A tryptophan on a helix of the target, with a lysine just before it, marks one side of this site on endoribonuclease YbeY from the Patescibacteria group. Beside it lies a sheet in which hydrophobic side chains mix with serines and a glutamate. The binder is a helical miniprotein of 84 residues.

Target sequence: MKETLSVINKTKSRIPVLPILRIKNDILGPKYSLSIAYVNEKTSRELNKKWRHKDCPTNVLSFSLSKNSGELILAPSVIKKETKKFNKNFRDLLGFLVIHGMLHLKGMSHSSRMERAEQKNDKKYFGGHRRGHPHDESRRGRV

Starting binder: SSDERLKRKAKAFAKKARRRFERSKAGSPLALAFDIFYWLVADPDGDLTADEARQVLRRAARILRENGKDPRPIDAVLRILEGR

The predicted pose of the binder on its target:
């Protein structure tokens, strides 16, 4: 079967290894075509401005492109600035935001159900000694 | 150089495809996809490599197929890039 995950890093940031393919298959299914792009703050801002009408960079943007494909746009520099706010190191926050973005691609909206799904998947894949609650829903990217 | 020529071809294709699909309707999946791809290739902080151009074009071909559109023009560009 052809590849169903594509990752491009257009930044100078080193991106930690994450089990993205396992998480994607679990949340979105093995046939879902997911693309991830790590971008600088300027590109994040321009996409957020054009498609979300919000003129600022953001940590993650989720774009559903078809029933069976979507794109996550992540800004590592923004995410690094938010590590203290979320009480997570960079790897764990990046992993949490990838999960968050995938749940949006699956069609979930911000709700108690989505929060439980986030916590379940975060514990499963990034298992933590920390049990942080989502703090700033407005900064996780919008569909 | 060959890298410059490759970068120009990928950018020209992304721009042409973006323009083609913008007229269909605002917010369409194809218009969105090709706007994203254009911004990936137009990033002012980084050079476009041949591998990155291939990945952007492969993503574009996949999206066209999944939306019932013809990917053959992209496949032709990819054959040229890979034949080098």
């Amino acid at each position: 079967m052809k590849e169903t995950l594509s990752v491009i890093n257009k930044t100078k940031s080193r991106i930690p290894v994450l089990p993205i393919l396992r998480i994607k298959n679990d949340i979105l299914g093995p046939k879902y075509s997911l693309s991830i792009a790590y971008v600088n703050e300027k590109t994040s801002r321009e996409l957020n401005k054009k498609w979300r009408h919000k003129d600022c960079p953001t940590n993650v943007l989720s774009f559903s492109l078809s029933k069976n494909s979507g794109e996550l746009i992540l800004a590592p520099s923004v995410i690094k600035k938010e590590t203290k706010k979320f009480n997570k190191n960079f790897r764990d926050l990046l992993g949490f935001l990838v999960i968050h973005g995938m749940l949006h691609l699956k069609g979930m909206s911000h709700s108690s159900r989505m929060e439980r799904a986030e916590q379940k998947n975060d514990k499963k894949y990034f298992g933590g000694h920390r049990r942080g609650h989502p703090h700033d829903e407005s900064r996780r990217g919008r569909v | 150089s060959s890298d410059e020529r490759l970068k120009r071809k990928a950018k020209a294709f992304a721009k042409k495809a973006r323009r083609r699909f913008e007229r269909s309707k605002a917010g369409s999946p194809l218009a969105l996809a090709f706007d994203i791809f254009y911004w990936l290739v137009a990033d002012p902080d980084g050079d476009l490599t041949a591998d990155e151009a291939r990945q952007v074009l492969r993503r574009a071909a996949r999206i066209l197929r999944e939306n019932g559109k013809d990917p053959r023009p992209i496949d032709a560009v990819l054959r040229i890039l890979e034949g080098r």

Every structure here is computed, and every outcome is a prediction from a model's scoring of the interface, with nothing measured.

The binder's second helix lies against the target's Lys50, Trp51, Phe63 and Leu65, while its third crosses the target's strands near Ile8, Ser35 and Glu71. Each design is made by editing the baseline, meaning the best binder so far, which at first is the starting sequence.

The first design is G27K/A31I/F37Q/D47G. Gly27 and Ala31 only graze the target's Trp51, Asp47 grazes its Lys10, and Phe37 has no consistent partner. The design ranks far worse, and the model cannot place it with confidence. Such light contacts explain little, though larger side chains may crowd the tryptophan.

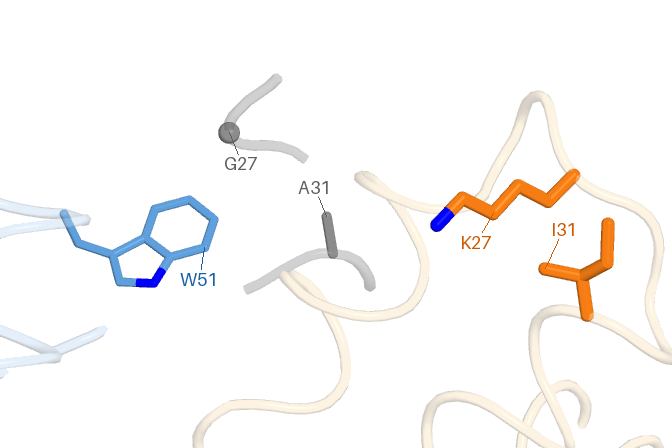
A31I and G27K beside target Trp51, laid onto the baseline's pose, with old side chains gray, new ones orange and the target's residues blue. In every panel, a dashed line is a polar contact in that particular model; the text counts only contacts that most of the models share.

In L48Y/R59Y/E66H, the best-connected residue is Arg59, which rests on the target's Ser35, hydrogen-bonds to its Ile36 backbone and forms a salt bridge with its Glu71. Leu48 and Glu66 sit at the fringe. The modelled interface deteriorates sharply, leaving no reliable pose. Tyrosine cannot reproduce arginine's charge pairing, a plausible cause that is not separated from the other edits.

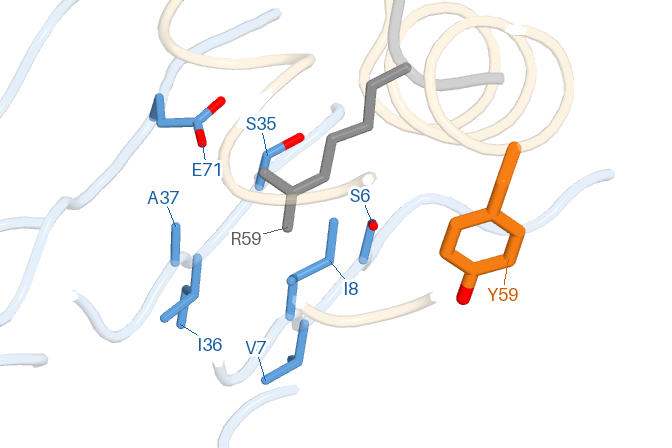
R59Y laid onto the baseline's pose, with target Ser6, Ile8, Ser35, Ile36 and Glu71.

P29S/A33V/L48F alters Pro29 and Ala33, both lying against the target's Leu65, and Leu48, a loop residue near its Lys10. This is expected to hurt badly, and the placement becomes uncertain. The fit around Leu65 may depend on compact side chains, and valine is also less comfortable in a helix than alanine.

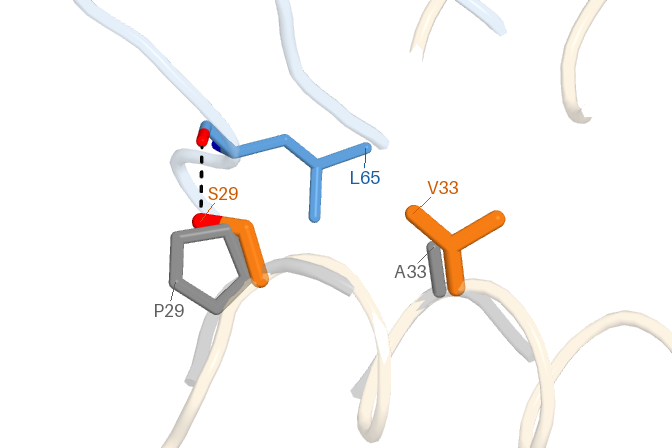
P29S and A33V beside target Leu65.

D35Q/D45Q/R62L replaces charged residues across the interface. Asp35 forms a salt bridge with the target's Lys50 and a hydrogen bond with its Trp51, while Asp45 and Arg62 hydrogen-bond to target Asn40 and Ser35, respectively. The result is far inferior by the score, with no dependable pose. Disturbing several polar anchors together may be too much.

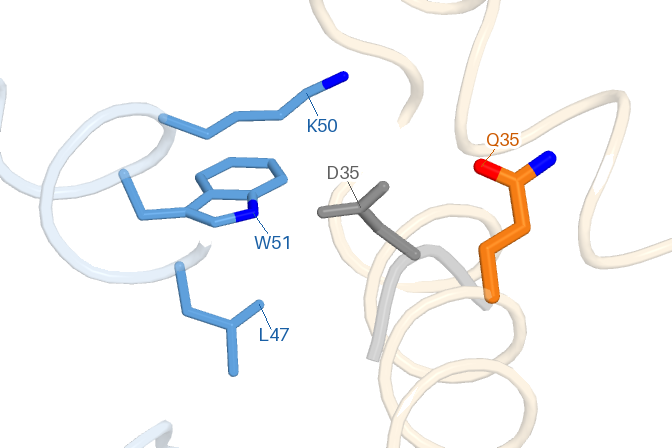
D35Q with target Leu47, Lys50 and Trp51.

Next comes L32M/L40A/E52T. Leu32 nestles among the target's Trp51, Phe63 and Leu65, Leu40 covers its Ala37, and Glu52 pairs with its Lys10. This is expected to be a much weaker binder, and no pose is convincing. Alanine gives up hydrophobic surface and threonine gives up a charge, so methionine need not be the culprit.

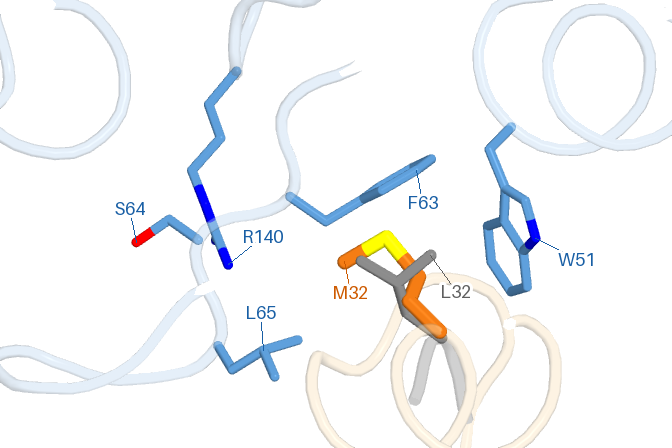
L32M among target Trp51, Phe63, Ser64 and Leu65.

R18Y/W39Y/I63L changes Arg18, close to the like charge of target Lys50, along with Trp39, against target Thr43 and Glu46, and Ile63, against target Leu65. The design ranks worse and cannot be placed securely. Any relief from charge repulsion is apparently outweighed, perhaps by the altered shapes of the packing residues.

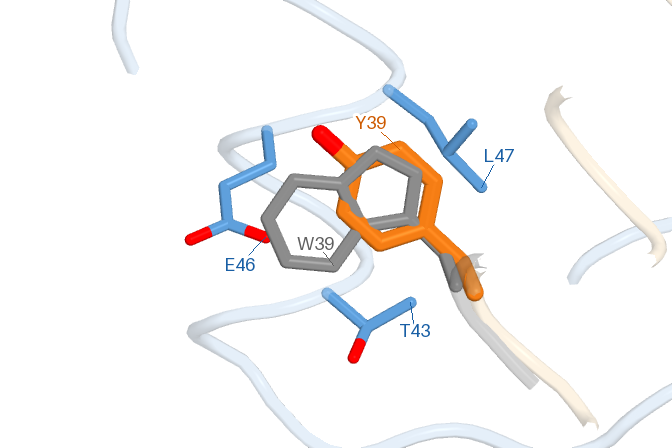
W39Y beside target Thr43, Glu46 and Leu47.

Q55F/I63W/E66N stays within the third helix, where Gln55 meets the target's Ile8, Ile63 meets its Leu65, and Glu66 skims the region around its Ser66. The edits are expected to hurt greatly. There is no trustworthy pose to inspect, but the new aromatic rings may be too bulky for a helix lying against a sheet.

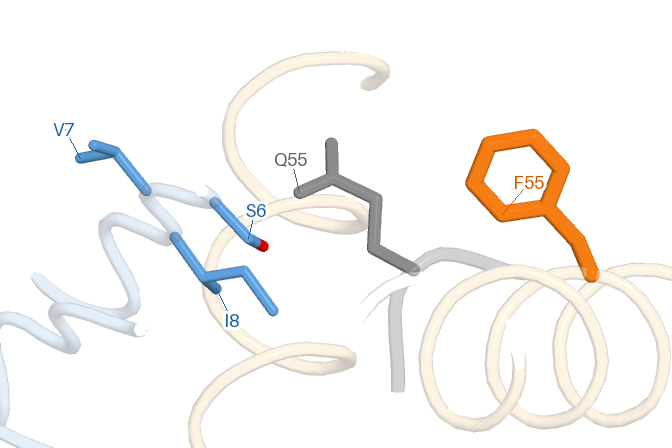
Q55F laid onto the baseline's pose, with target Ser6, Val7 and Ile8.

G27F/F37A/D43A/Q55L involves Gly27 at the edge of target Trp51, Asp43 with its hydrogen bond to target Asn40, Gln55 on target Ile8, and Phe37, which lacks a steady contact. It ranks far below the baseline, its position unresolved. Losing the aspartate could matter, as could changes to the binder's own loop geometry and packing.

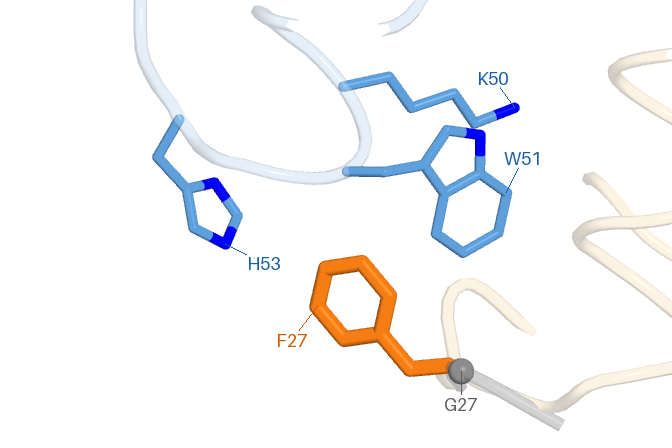
G27F near target Lys50, Trp51 and His53.

With W39L/A50M/Q55A, the edits fall on Trp39 against the target's helix, Gln55 against its Ile8, and Ala50, which has no regular partner. The modelled interface deteriorates severely and no clear pose emerges. Smaller aliphatic side chains at binder positions 39 and 55 may surrender contact without offering a polar interaction in return.

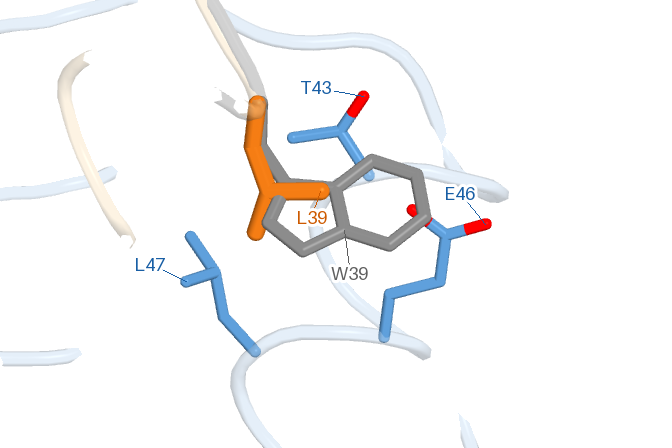
W39L beside target Thr43, Glu46 and Leu47.

A31V/R62S/E66R edits Ala31 near the target's Trp51, Arg62 on its Ser33 and Ser35, and the lightly engaged Glu66. A far weaker binder is expected, with no settled placement. Serine is probably too short to reach the arginine's partners, although the other edits may contribute.

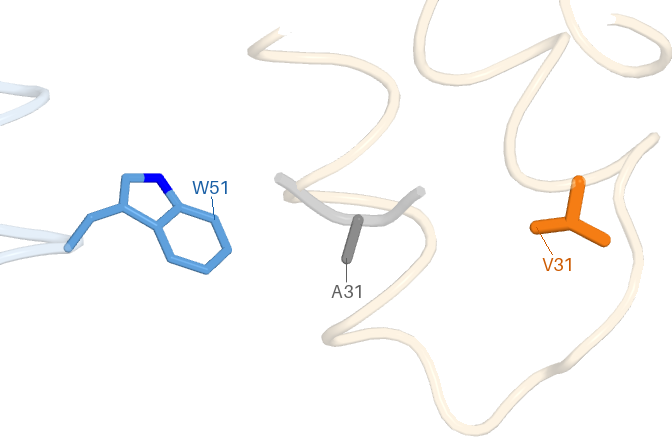
A31V laid onto the baseline's pose, beside target Trp51.

R18Q/L32R/A33Q removes the positive charge near target Lys50 and replaces Leu32 and Ala33, which both touch target Leu65. It is inferior by the score, and its pose is uncertain. One likely cost is setting a charged arginine at binder position 32, against a largely hydrophobic patch.

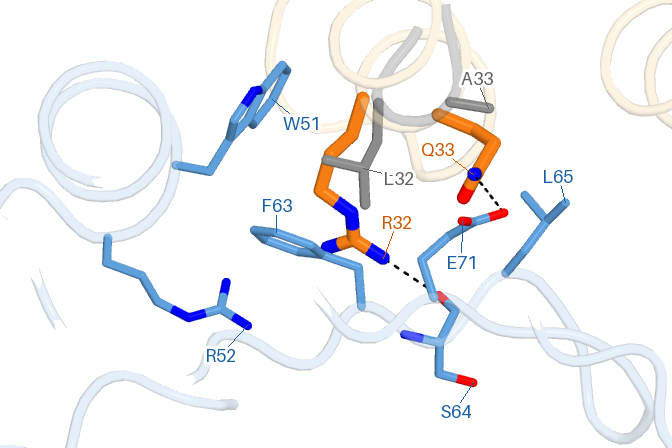
L32R and A33Q with target Trp51, Arg52, Phe63, Leu65 and Glu71.

In E22D/P29I/E66K, Glu22 starts out paired with the target's Lys50, Pro29 sits on its Leu65, and Glu66 brushes its Ser66 and Ser69. The design ranks much worse and has no reliable placement. Aspartate may fall short of the lysine, and losing proline may alter the start of the binder's second helix.

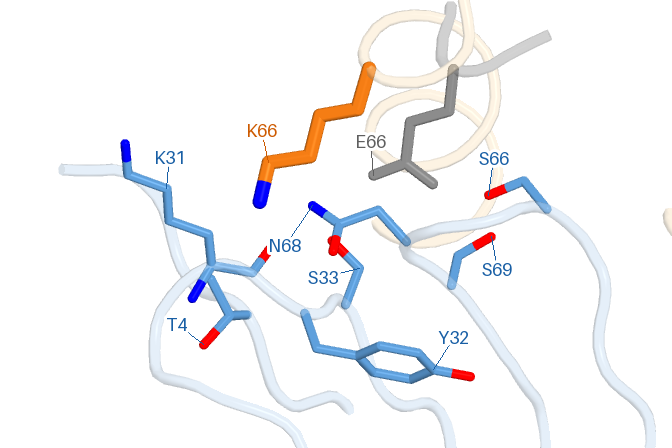
E66K laid onto the baseline's pose, near target Lys31, Ser33, Ser66, Asn68 and Ser69.

L32Q/E52D/N67H changes Leu32 in the hydrophobic patch, Glu52 opposite target Lys10, and Asn67, which just reaches target Leu65 and Ser66. The modelled interface improves greatly, and this becomes the baseline. Gln32 keeps the contacts with target Trp51 and Phe63 but gives up Leu65, and Asp52 lies against target Ile8 in place of the salt bridge. His67 hydrogen-bonds to the target's Leu65 backbone, while the unedited Glu66 now rests on target Ser66 and hydrogen-bonds to it. Firmer anchoring of this end of the third helix is an attractive explanation, but no edit is isolated.

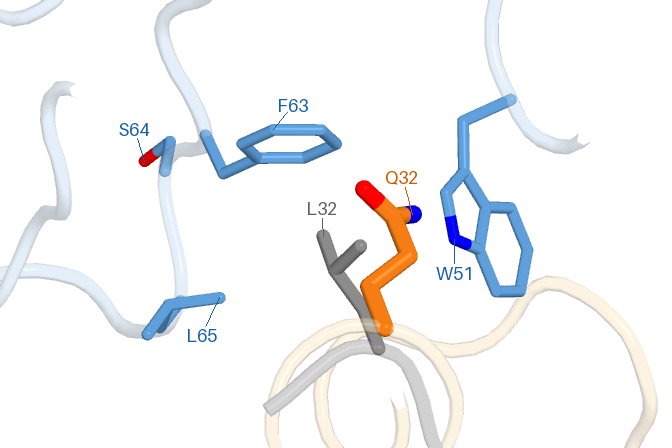
L32Q among target Trp51, Phe63, Ser64 and Leu65.

W39H/Q55I/R58K is made on this baseline, where Trp39 spans the target's Lys42, Thr43, Glu46 and Leu47, Gln55 touches its Ile8, and Arg58 has no stable contact. The ranking hardly moves, so the baseline stays. His39 retains target Thr43 and Leu47 and hydrogen-bonds to Glu46, Ile55 still covers Ile8, and the binder's Arg59 gains a hydrogen bond to target Ser35. The new polar contacts may roughly repay the loss of the larger ring.

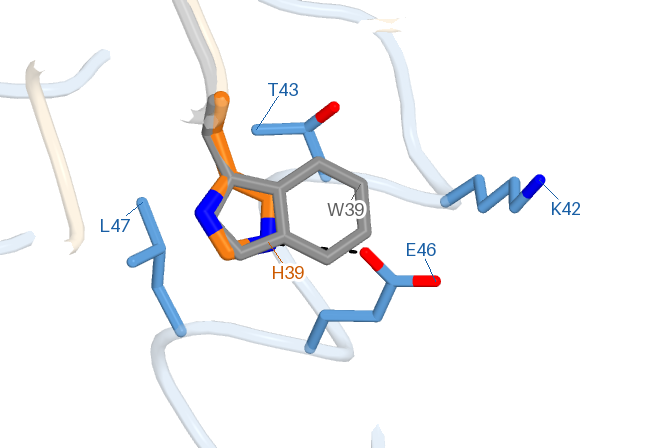
W39H with target Lys42, Thr43, Glu46 and Leu47.

W39H/G46S/I80A combines the same replacement of Trp39 with edits at Gly46 in a loop and Ile80 in the fourth helix, neither steadily touching the target. The design is superior by the score, and all three edits are carried forward. His39 behaves as before, Ala80 makes no lasting contact, and Ser46 now meets target Lys10 and hydrogen-bonds to its backbone. Since histidine also appears in a design that ranks level, the serine is a plausible source of the gain, though the differing companion edits leave that unproven.

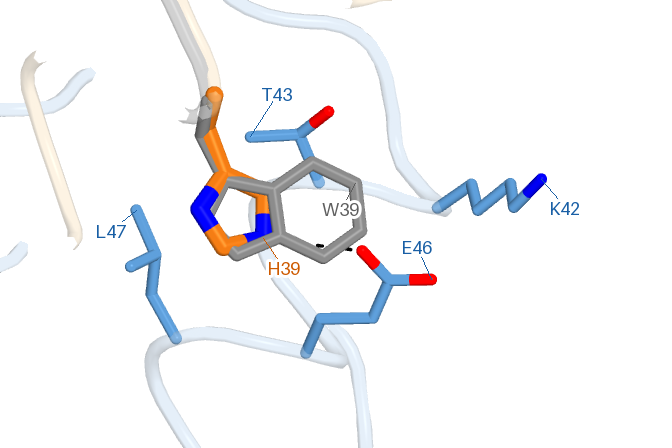
W39H against the target's Lys42, Thr43, Glu46 and Leu47.

K16A/A26P/F37Y/R58K works at the margins: Phe37 now brushes target Glu71, and Lys16, Ala26 and Arg58 have no persistent partners. Together the edits are expected to help, and they enter the baseline. Tyr37 only skims target Leu65 and Glu71 and the others remain unengaged, so the contacts do not explain the gain. Alanine in a helix and proline in a loop might steady the binder's fold.

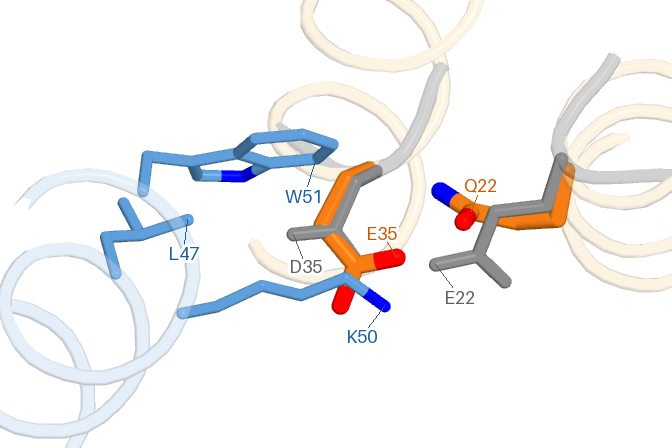
D35E and E22Q with target Leu47, Lys50 and Trp51.

The edits D35E and E22Q belong to E22Q/D35E/L48Y/E66A, a design that in the order of the run comes just before K16A/A26P/F37Y/R58K and is likewise made from the W39H/G46S/I80A baseline. There Glu22 and Asp35 both pair with target Lys50, Asp35 also bonds to its Trp51, Leu48 grazes its Lys10, and Glu66 bonds to its Ser66 and Ser69. The design ranks far worse, loses its defined pose and is dropped. Removing carboxylates on both sides of the site is a likely reason. The baseline going forward is therefore the one carrying F37Y.

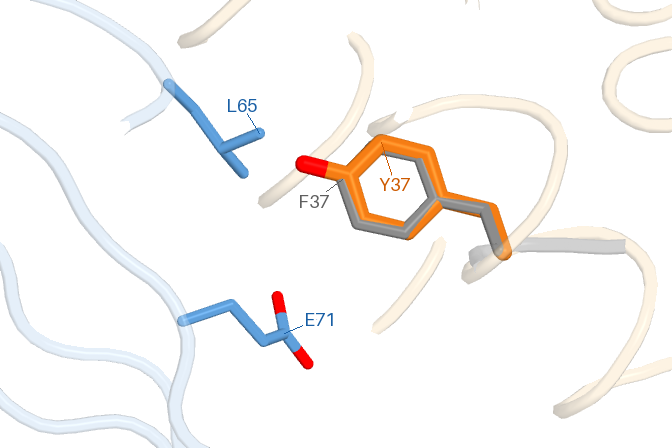
F37Y near target Leu65 and Glu71.

D35S/Q55I/I63V edits Asp35 at the target's Lys50 and Trp51, Gln55, now bonded to its Ser6 as well as touching its Ile8, and Ile63 on its Leu65. Predicted binding is about unchanged, and the baseline is kept. Ser35 of the binder preserves the packing and hydrogen bond with Trp51 without the salt bridge, Ile55 keeps only Ile8, and Val63 scarcely reaches Leu65. Elsewhere the binder's Asp52 loses a salt bridge it has acquired with target Lys10, and its Arg62 loses a hydrogen bond to target Ser33, but its Arg18 is no longer close to Lys50. Reduced repulsion may offset the losses, and the Asp35 salt bridge seems dispensable in this setting.

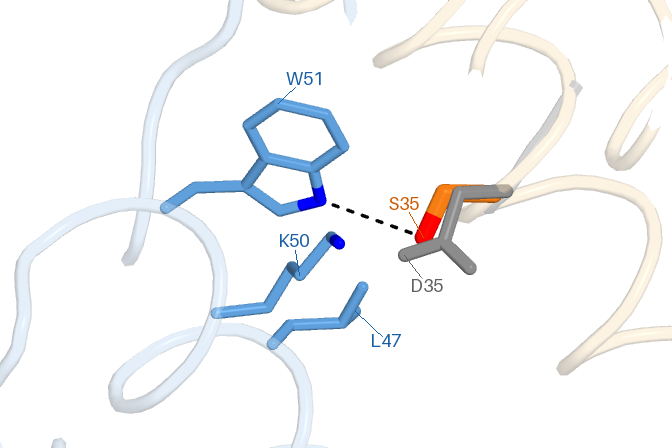
D35S with target Leu47, Lys50 and Trp51.

The best design overall carries K16A/A26P/L32Q/F37Y/W39H/G46S/E52D/R58K/N67H/I80A. It ranks far better than the start, and its interface is predicted with confidence.

Final binder: SSDERLKRKAKAFAKAARRRFERSKPGSPLAQAFDIYYHLVADPDSDLTADDARQVLKRAARILREHGKDPRPIDAVLRALEGR

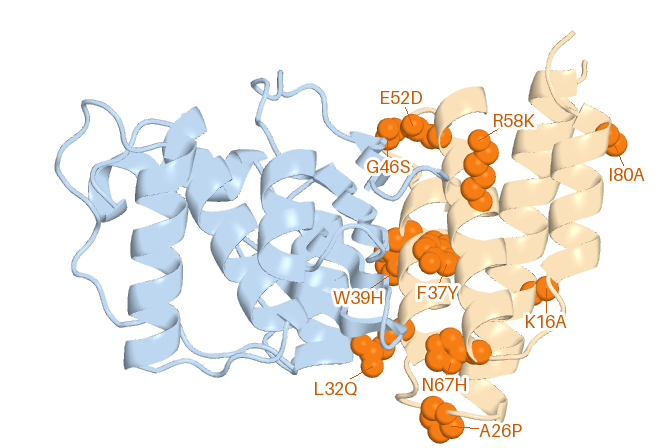
The final complex, with the target pale blue, the binder pale orange and the side chains that differ from the start as orange spheres.

The predictions favor a binder that covers the target's hydrophobic patch with modest side chains and surrounds it with hydrogen bonds. On the binder's second helix, that means compact Pro29 and Ala33 against target Leu65, Ile36 against target Leu47 and Phe63, and an uncharged residue such as Gln32 beside target Trp51. Binder position 35 suits a short hydrogen-bonding partner for that tryptophan, while Glu22 supplies a negative charge for target Lys50. At position 39, histidine can stand in for tryptophan against the target's helix.

Along the third helix, the favored designs keep Arg59 reaching the target's backbone and Glu71, Arg62 at its Ser33 and Glu66 at its Ser66 and Ser69, with an acid at position 52 near target Lys10 and glutamine or isoleucine at 55 over target Ile8. Hydrogen bonds from the binder's Ser46 and His67 to the target's backbone both accompany improvements. The predictions disfavor designs that add bulk at binder positions 27, 31 or 33, put aromatic rings at 55 and 63, or strip out the long arginines or several acids at once. Because every design combines edits, these preferences are firmer for the combinations than for any single residue.